Scientist: The target is a bacterial HTH araC/xylS-type domain-containing protein.

Target sequence: MDGIAIGTDVVGEGKGAGRHPDSKLDGQAPTPTSGLPQARLQRVTQHIQSNLHRGLPLAELSAVVNMSPYHFARLFKRSTSVPPHRFVVRQRIDAAATLLTDPEWSIQAIAKAVGFRRASHFTNTFRRITGATPSVYRNRRRGK

Starting minibinder: MKVDYVKLEGYYLIVKVKTEDGKELEGKVEIDSYDEDKYESRDVEVEYDNKKYEIMLALKKKNNELYVEYDIDEIQ

This is the structural model for those sequences.
């Protein structure tokens, strides 16, 4: 019942919009019938977990499993039930929650270690996902 | 529904969506920067007629142009 649109006319902040080069589909997008094979899923999730500290663009993730970026994104979502970026963000927040138990880590250092360029973005994202800012979360874990 | 356009404003990707009955919706997600010539993935949620929809986007910025493919799925 869900409609899936493949390809788009989009306008960026610059000029114009273009169609994506992987648009081979006529009138109807083929619905993925299965997700990633288990071995490929394991490889890309391990790659994500081992590299949270740095950028993980879609092109890099798809290359780990030798797929085009958009095709990879669709199959990854089928396998994990979440889009690739949301999966990465959840892994980063989980890792940050673990680091928050160590009082030697500042909030700013944790944000950088788990791959956020801006501490404010980290704080907002952490609160959105966990329900508390990193500082409040740390204090709740230390309280009795 | 269909994505009408996307644009970058500050630290945000703005996703404009048009419904079949002509209403316009907006999704918004943080994006700090792009690496040129590399794909990024982002997703937004919009709400319409008491249902939530997830729009997953594959994005590439090149020469100040933004190239996008996307899926829209109803979510629970």
């Amino acid at each position: 019942m869900d409609g899936i649109a493949i390809g788009t006319d989009v306008v960026g902040e610059g000029k114009g919009a273009g169609r994506h080069p992987d648009s081979k589909l006529d009138g109807q997008a083929p619905t993925p019938t299965s997700g990633l094979p288990q071995a490929r899923l394991q490889r890309v999730t391990q790659h994500i977990q081992s590299n949270l500290h740095r950028g993980l663009p879609l092109a890099e993730l798809s290359a780990v499993v030798n797929m085009s970026p958009y095709h990879f994104a669709r199959l990854f979502k089928r396998s994990t039930s979440v889009p690739p970026h949301r999966f990465v963000v959840r892994q980063r927040i989980d890792a940050a929650a673990t680091l928050l138990t160590d009082p030697e880590w500042s909030i700013q250092a944790i944000a950088k270690a788990v791959g956020f360029r801006r501490a404010s973005h980290f704080t907002n994202t952490f609160r959105r996902i966990t329900g508390a800012t990193p500082s409040v979360y740390r204090n709740r874990r230390r309280g009795k | 529904m269909k994505v009408d356009y996307v644009k970058l404003e500050g630290y945000y990707l703005i996703v404009k969506v048009k419904t079949e009955d002509g209403k316009e919706l907006e999704g918004k997600v943080e994006i700090d920067s792009y690496d040129e010539d590399k794909y990024e993935s982002r997703d937004v949620e919009v709400e319409y007629d008491n249902k939530k929809y997830e729009i997953m986007l594959a994005l590439k910025k090149k020469n100040n142009e933004l190239y996008v493919e996307y899926d829209i799925d109803e979510i629970q």

Colleague: All structures and binding effects here are computed predictions, not laboratory measurements.

Scientist: Is the binder's Glu65 to Ser mutation going to weaken binding?

Colleague: No, predicted binding is about equal. Neither side chain at this sixth-strand position makes steady contact with the target. The starting design remains our reference, the best so far.

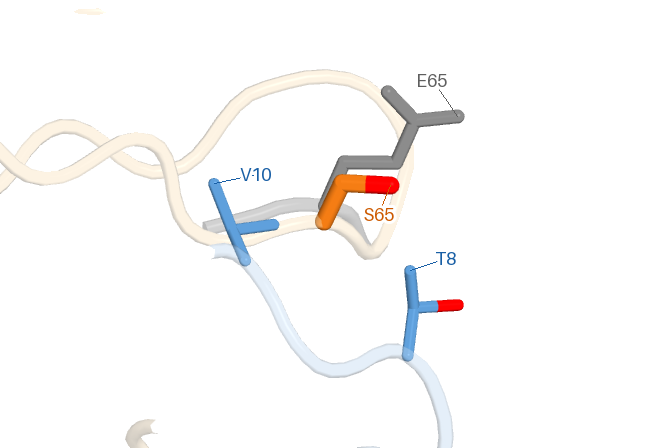
Glu65 to Ser near target Thr8 and Val10, with the old side chain overlaid in gray, the new in orange and target residues in blue. In every panel, a dashed line is a polar contact in that particular model; the description keeps to bonds found in a majority of the models.

Scientist: Would dropping Glu65 to His mean missing a better binder?

Colleague: No, it is predicted to bind about the same. Histidine finds no lasting partner either, though the pose shifts.

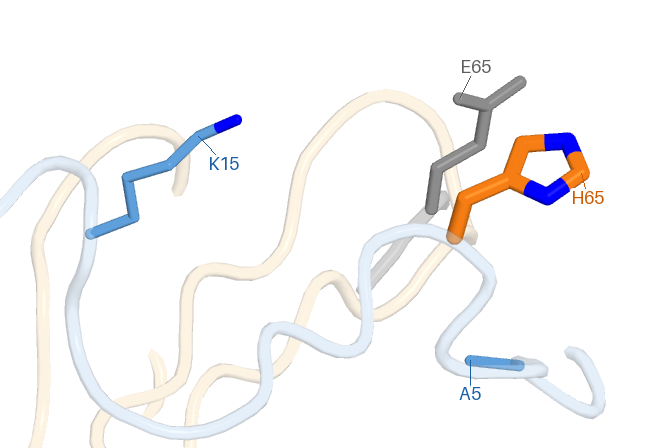
Glu65 to His, with target Ala5 and Lys15.

Scientist: Does Asp73 to Gln improve on the reference?

Colleague: No, predicted binding declines sharply. This sixth-strand aspartate forms a salt bridge with target Lys77. Neutral glutamine keeps only a hydrogen bond, and contacts with target Tyr70 and His85 suffer too. The charge probably helps anchor the binder.

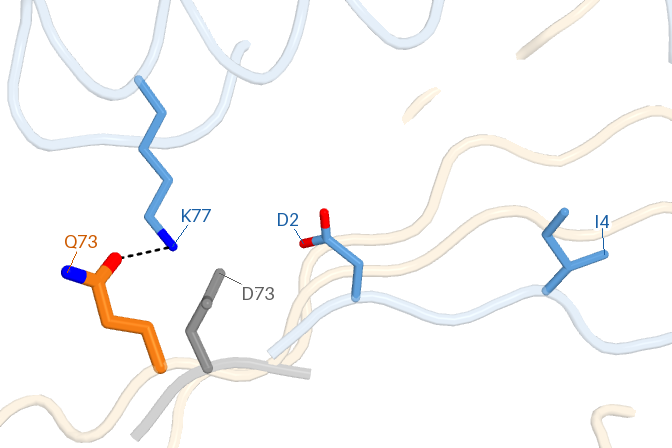
Asp73 to Gln, with target Asp2, Ile4 and Lys77.

Scientist: Does Glu40 to Val help or hurt?

Colleague: Neither; the prediction looks neutral. Both residues rest against target Pro57 from the fourth strand, so that contact apparently needs no negative charge.

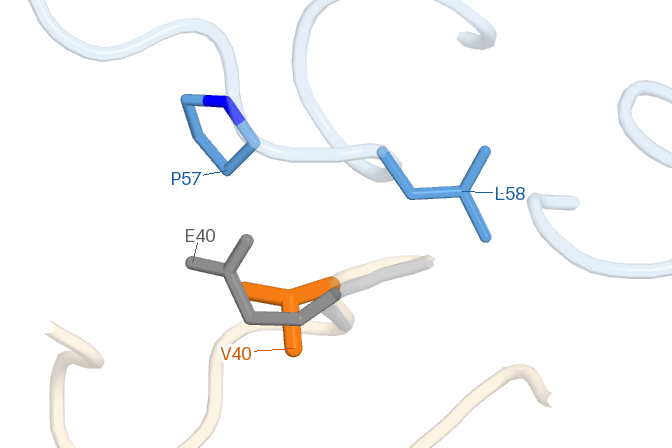
Glu40 to Val, with target Pro57 and Leu58.

Scientist: With Glu30 to Lys, would the binder hold on more firmly?

Colleague: No, far less firmly, by prediction. The third-strand glutamate lies against target His121 and hydrogen-bonds to it. With lysine, no reliable pose emerges. A positive charge plausibly clashes with nearby target Arg118.

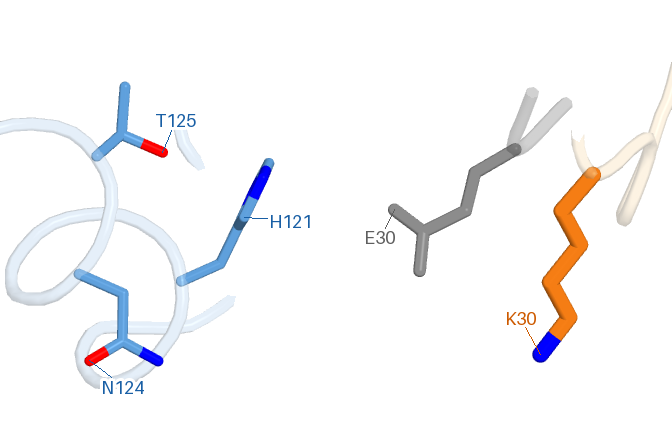
Glu30 to Lys, with target His121, Asn124 and Thr125.

Scientist: Any binding penalty from Tyr5 to Phe?

Colleague: None predicted, and no bonus. The first-strand tyrosine touches target Val11, while phenylalanine has no steady contact, suggesting that interaction is dispensable.

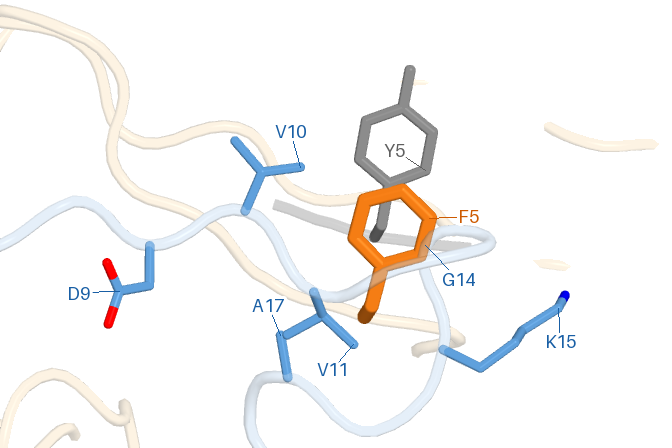
Tyr5 to Phe, with target Val10, Val11 and Lys15.

Scientist: Will Asp32 to Ile bind worse?

Colleague: Yes, much worse in the prediction. This loop aspartate forms a salt bridge with target Arg118. Isoleucine offers no charge to pair with it, which may be why the variant has no dependable pose.

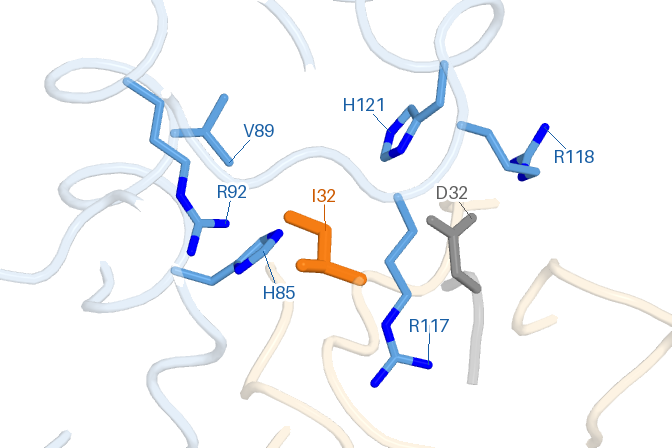
Asp32 to Ile, overlaid on the earlier pose, with target Arg117, Arg118 and His121.

Scientist: I'm tempted to skip the combination of Glu30 to Asp, Asp32 to Leu and Tyr39 to Leu. Would I miss anything?

Colleague: No, expected binding falls steeply, and the pose becomes uncertain. It disturbs the partners of target His121 and Arg118, plus the loop tyrosine lying against target Leu58, Ala59 and Pro69. Losing Asp32 is a suspect, given the isoleucine trial, but the effects cannot be separated.

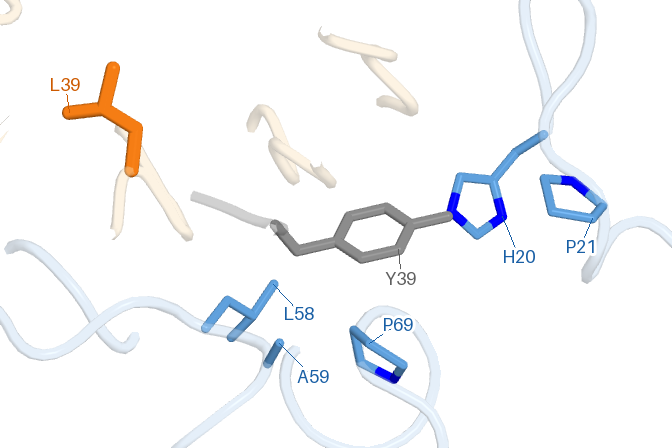
Tyr39 to Leu, overlaid on the earlier pose, with target Leu58, Ala59 and Pro69.

Scientist: Has binding improved with Asn64 to Gln?

Colleague: No, it is computed to be on a par. The loop asparagine has no steady partner, and the longer glutamine only grazes target Thr8.

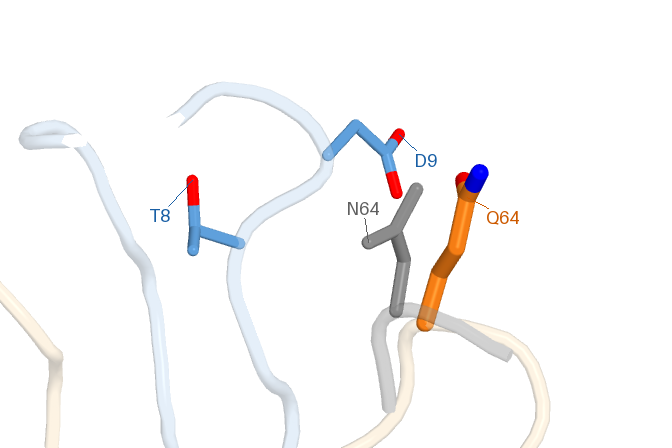
Asn64 to Gln, with the old binder overlaid, near target Thr8 and Asp9.

Scientist: Which way does Glu69 to Arg move binding?

Colleague: It improves predicted binding. The sixth-strand glutamate sits near target Asp22, negative beside negative. Arginine still lies against target Tyr70 and probably relieves that repulsion. Binder Asp32 also gains a hydrogen bond to target His121, while binder Arg42 loses one to target His85. This becomes the reference.

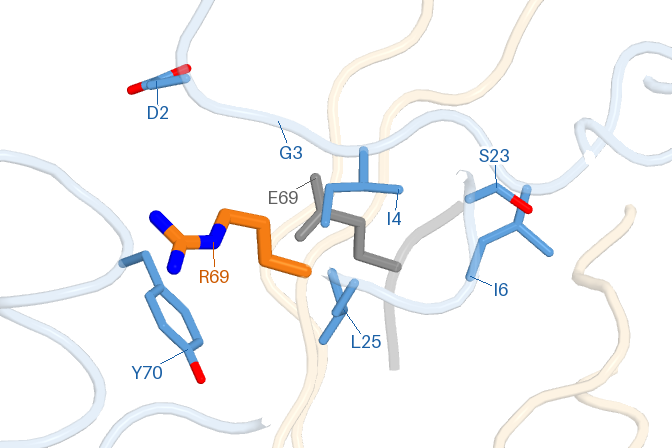
Glu69 to Arg, with target Asp2, Leu25 and Tyr70.

Scientist: Would Lys2 to Phe, Glu54 to Arg and Met56 to Phe together tighten the hold?

Colleague: No, the modelled hold is far weaker. Position 2 has no steady contact either way. On the fifth strand, Glu54 forms salt bridges with target Lys77 and Arg86; arginine loses both and puts a like charge beside Arg86. Phe56 reaches target Tyr70 but gives up methionine's contacts with target Arg74 and Lys77. The charge reversal is the likeliest cause, though it isn't tested alone.

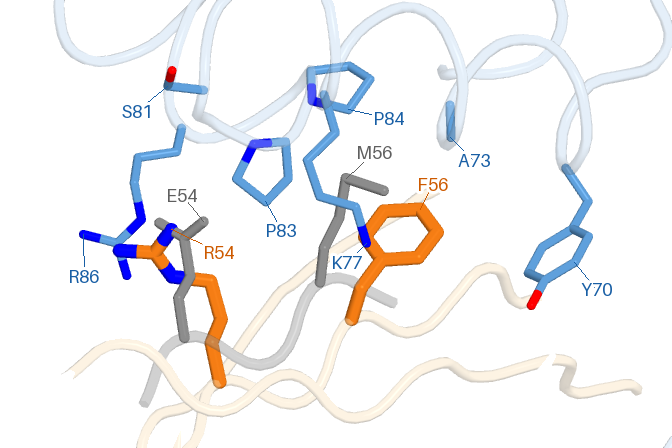
Met56 to Phe and Glu54 to Arg, with target Tyr70, Lys77, Pro83 and Arg86.

Scientist: Any penalty from combining Glu30 to Val, Tyr39 to Arg and Ile72 to Ala?

Colleague: Yes, a large predicted one, with no trustworthy pose. In the current reference, Glu30 pairs with target Arg118 and hydrogen-bonds to target Asn124, which valine's side chain cannot do. Tyr39 makes backbone bonds to target Leu58 and Ala59, while Ile72 merely brushes target Gln28. No single mutation can be blamed.

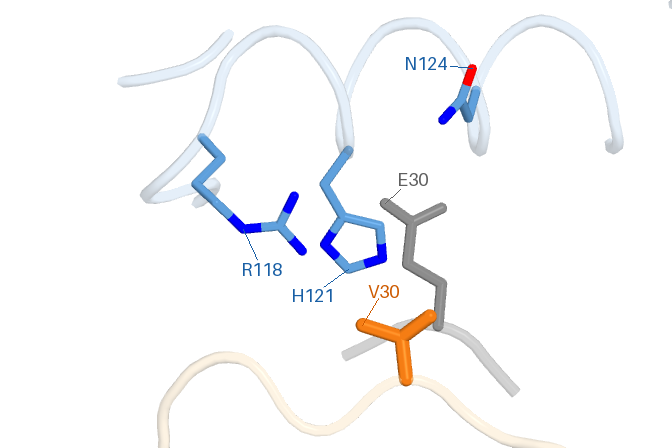
Glu30 to Val, overlaid on the earlier pose, with target Arg118, His121 and Asn124.

Scientist: Is Ser41 to Gln going to bind worse?

Colleague: No, better, according to the prediction. The fourth-strand serine touches only target Leu58. Glutamine keeps that contact, extends to target Pro84 and hydrogen-bonds to the backbone of target His85. Its reach and polar tip seem to suit the site. The new reference carries Gln41 and Arg69.

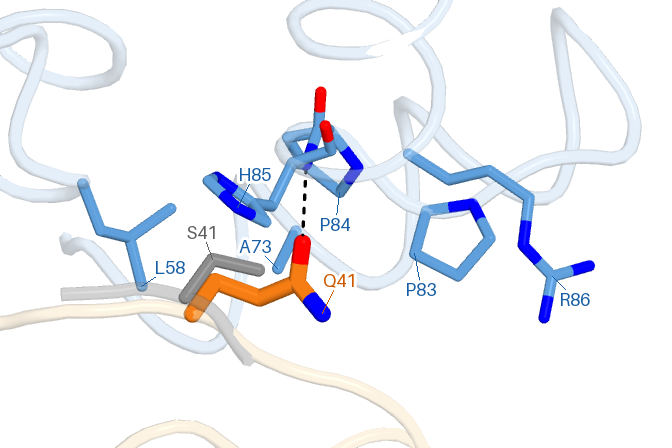
Ser41 to Gln, with target Leu58, Pro84 and His85.

Scientist: If I leave out Tyr5 to Asp, do I lose a better binder?

Colleague: No, expected binding is about the same. Tyr5 has no steady contact in this reference, and aspartate just skims target Leu25.

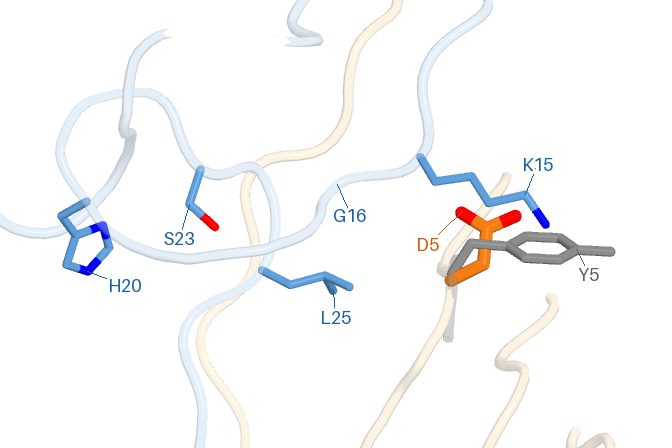
Tyr5 to Asp, with target His20, Ser23 and Leu25.

Scientist: Does Glu40 to Lys beat the reference?

Colleague: No, predicted binding drops heavily. Lysine loses the contact with target Pro57 and only grazes target Leu58, while binder Glu30 and Asp32 lose hydrogen bonds elsewhere. Since valine is tolerated, the trouble may be the positive charge or the lost packing, rather than the missing acid.

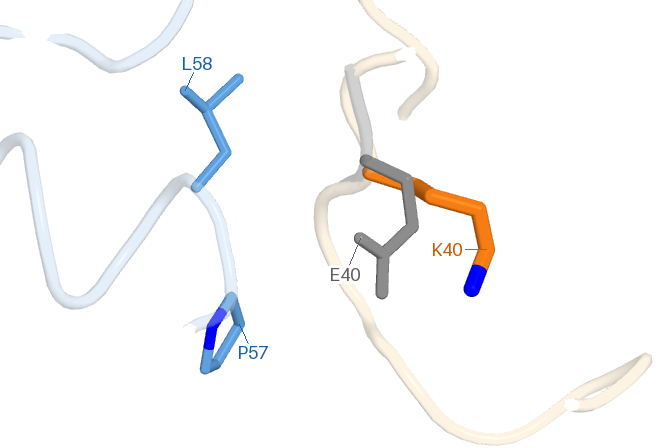
Glu40 to Lys, with target Pro57 and Leu58.

Scientist: Does Asn64 to Lys improve or worsen things?

Colleague: Neither, in the prediction. Lysine lightly touches target Ile6 and Thr8, where asparagine has no steady contact. Binder Glu30 loses hydrogen bonds here too, so those losses alone may not explain the previous trial.

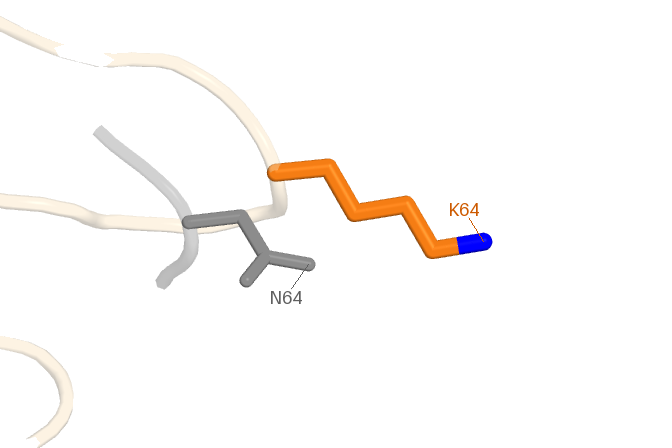
Asn64 to Lys, with no target residue close enough to draw.

Scientist: Would Lys38 to Arg give a firmer grip?

Colleague: No, the modelled grip is about as firm as before. Both long, positive side chains lean on target Pro57 from this loop.

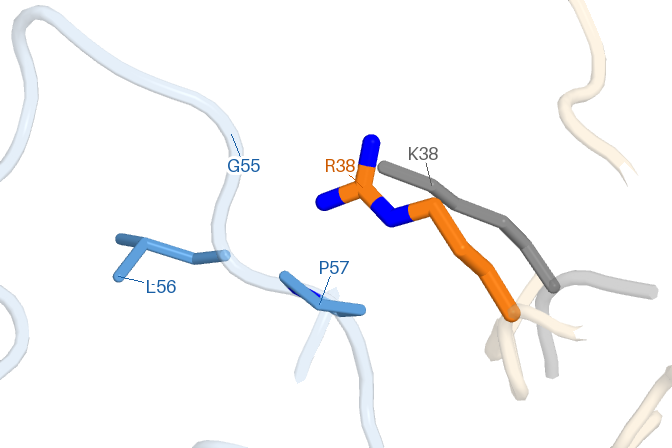
Lys38 to Arg, with target Gly55, Leu56 and Pro57.

Scientist: Any penalty from Tyr39 to Val, Ala58 to Val and Glu65 to Thr together?

Colleague: None; the prediction is a bonus. Val39 keeps the backbone bond to target Leu58, touches Leu58 and Pro69 as tyrosine does, and adds target Ala59. On the fifth strand, Ala58 hardly reaches target Leu58 and Tyr70, whereas the bulkier valine sits against both. Thr65 only brushes target Ile4 and Ile6. Better hydrophobic filling is a plausible reason, but the credit belongs to the set. All three enter the reference.

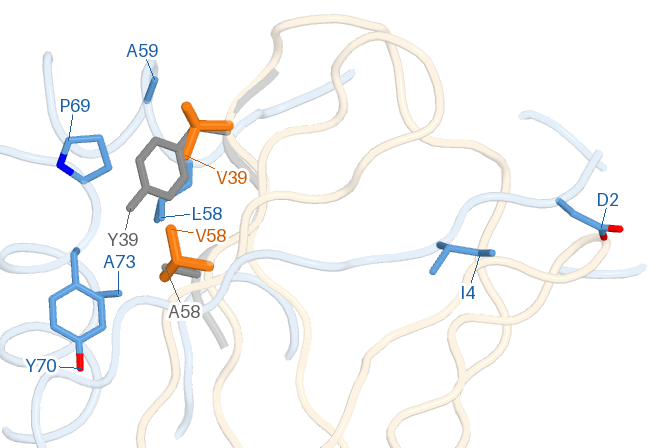
Tyr39 to Val and Ala58 to Val, with target Leu58, Ala59, Pro69 and Tyr70.

Scientist: Will Lys7 to Arg, Asp71 to Glu and Asp73 to Thr together bind worse?

Colleague: Yes, predicted binding is worse. On the first strand, Arg7 trades a faint contact with target Gly3 for packing against target Val10. On the sixth, Glu71 keeps the salt bridge to target Arg74 and adds one to target Lys77, but loses aspartate's hydrogen bond and packing with target Tyr70. Thr73 reduces its own Lys77 salt bridge to a hydrogen bond. That echoes the glutamine trial, though any of the three could contribute.

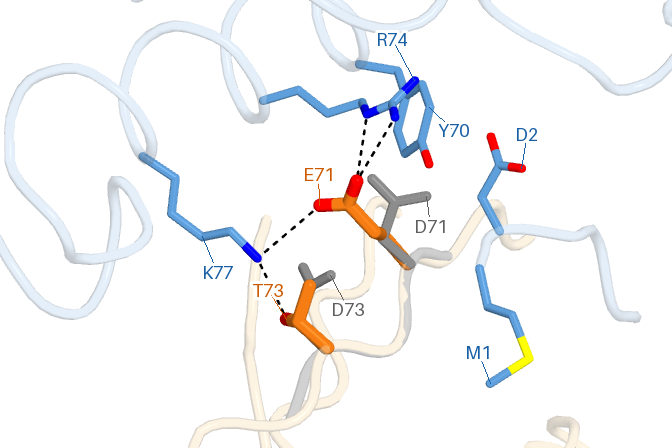
Asp71 to Glu and Asp73 to Thr, with the old binder overlaid, near target Tyr70, Arg74 and Lys77.

Scientist: Which design comes out best overall?

Colleague: The one carrying Tyr39 to Val, Ser41 to Gln, Ala58 to Val, Glu65 to Thr and Glu69 to Arg. It is predicted to bind far better than the start, with a confidently modelled interface.

Final sequence: MKVDYVKLEGYYLIVKVKTEDGKELEGKVEIDSYDEDKVEQRDVEVEYDNKKYEIMLVLKKKNNTLYVRYDIDEIQ

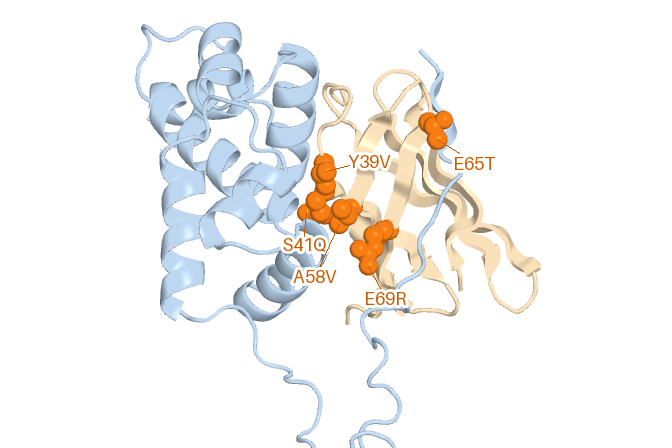
The final complex, with the target pale blue, the binder pale orange and side chains that differ from the start as orange spheres.

Scientist: So what does this target want from a binder?

Colleague: The predictions favor acids facing its basic patches: binder Glu30 and Asp32 at target Arg118 and His121, and binder Asp73 at target Lys77. Binder Asp43, Glu45 and Glu54 also pair with target Arg86, and binder Asp71 with target Arg74, though none is tested alone. Binder position 69 is the exception, favoring arginine, which pairs with target Asp9 in the final model.

Between the charged patches, they favor hydrophobic packing, with binder Val39 and Val58 around target Leu58, Pro69 and Tyr70, and binder Met56 against target Ala73 and Pro83. At binder position 41, glutamine has the reach to bond to the backbone of target His85.

Binder positions 5, 64 and 65 tolerate the substitutions tried, and 38 accepts either lysine or arginine. The predictions argue against lysine at 30 or 40, and against removing the negative charge at 32 or 73.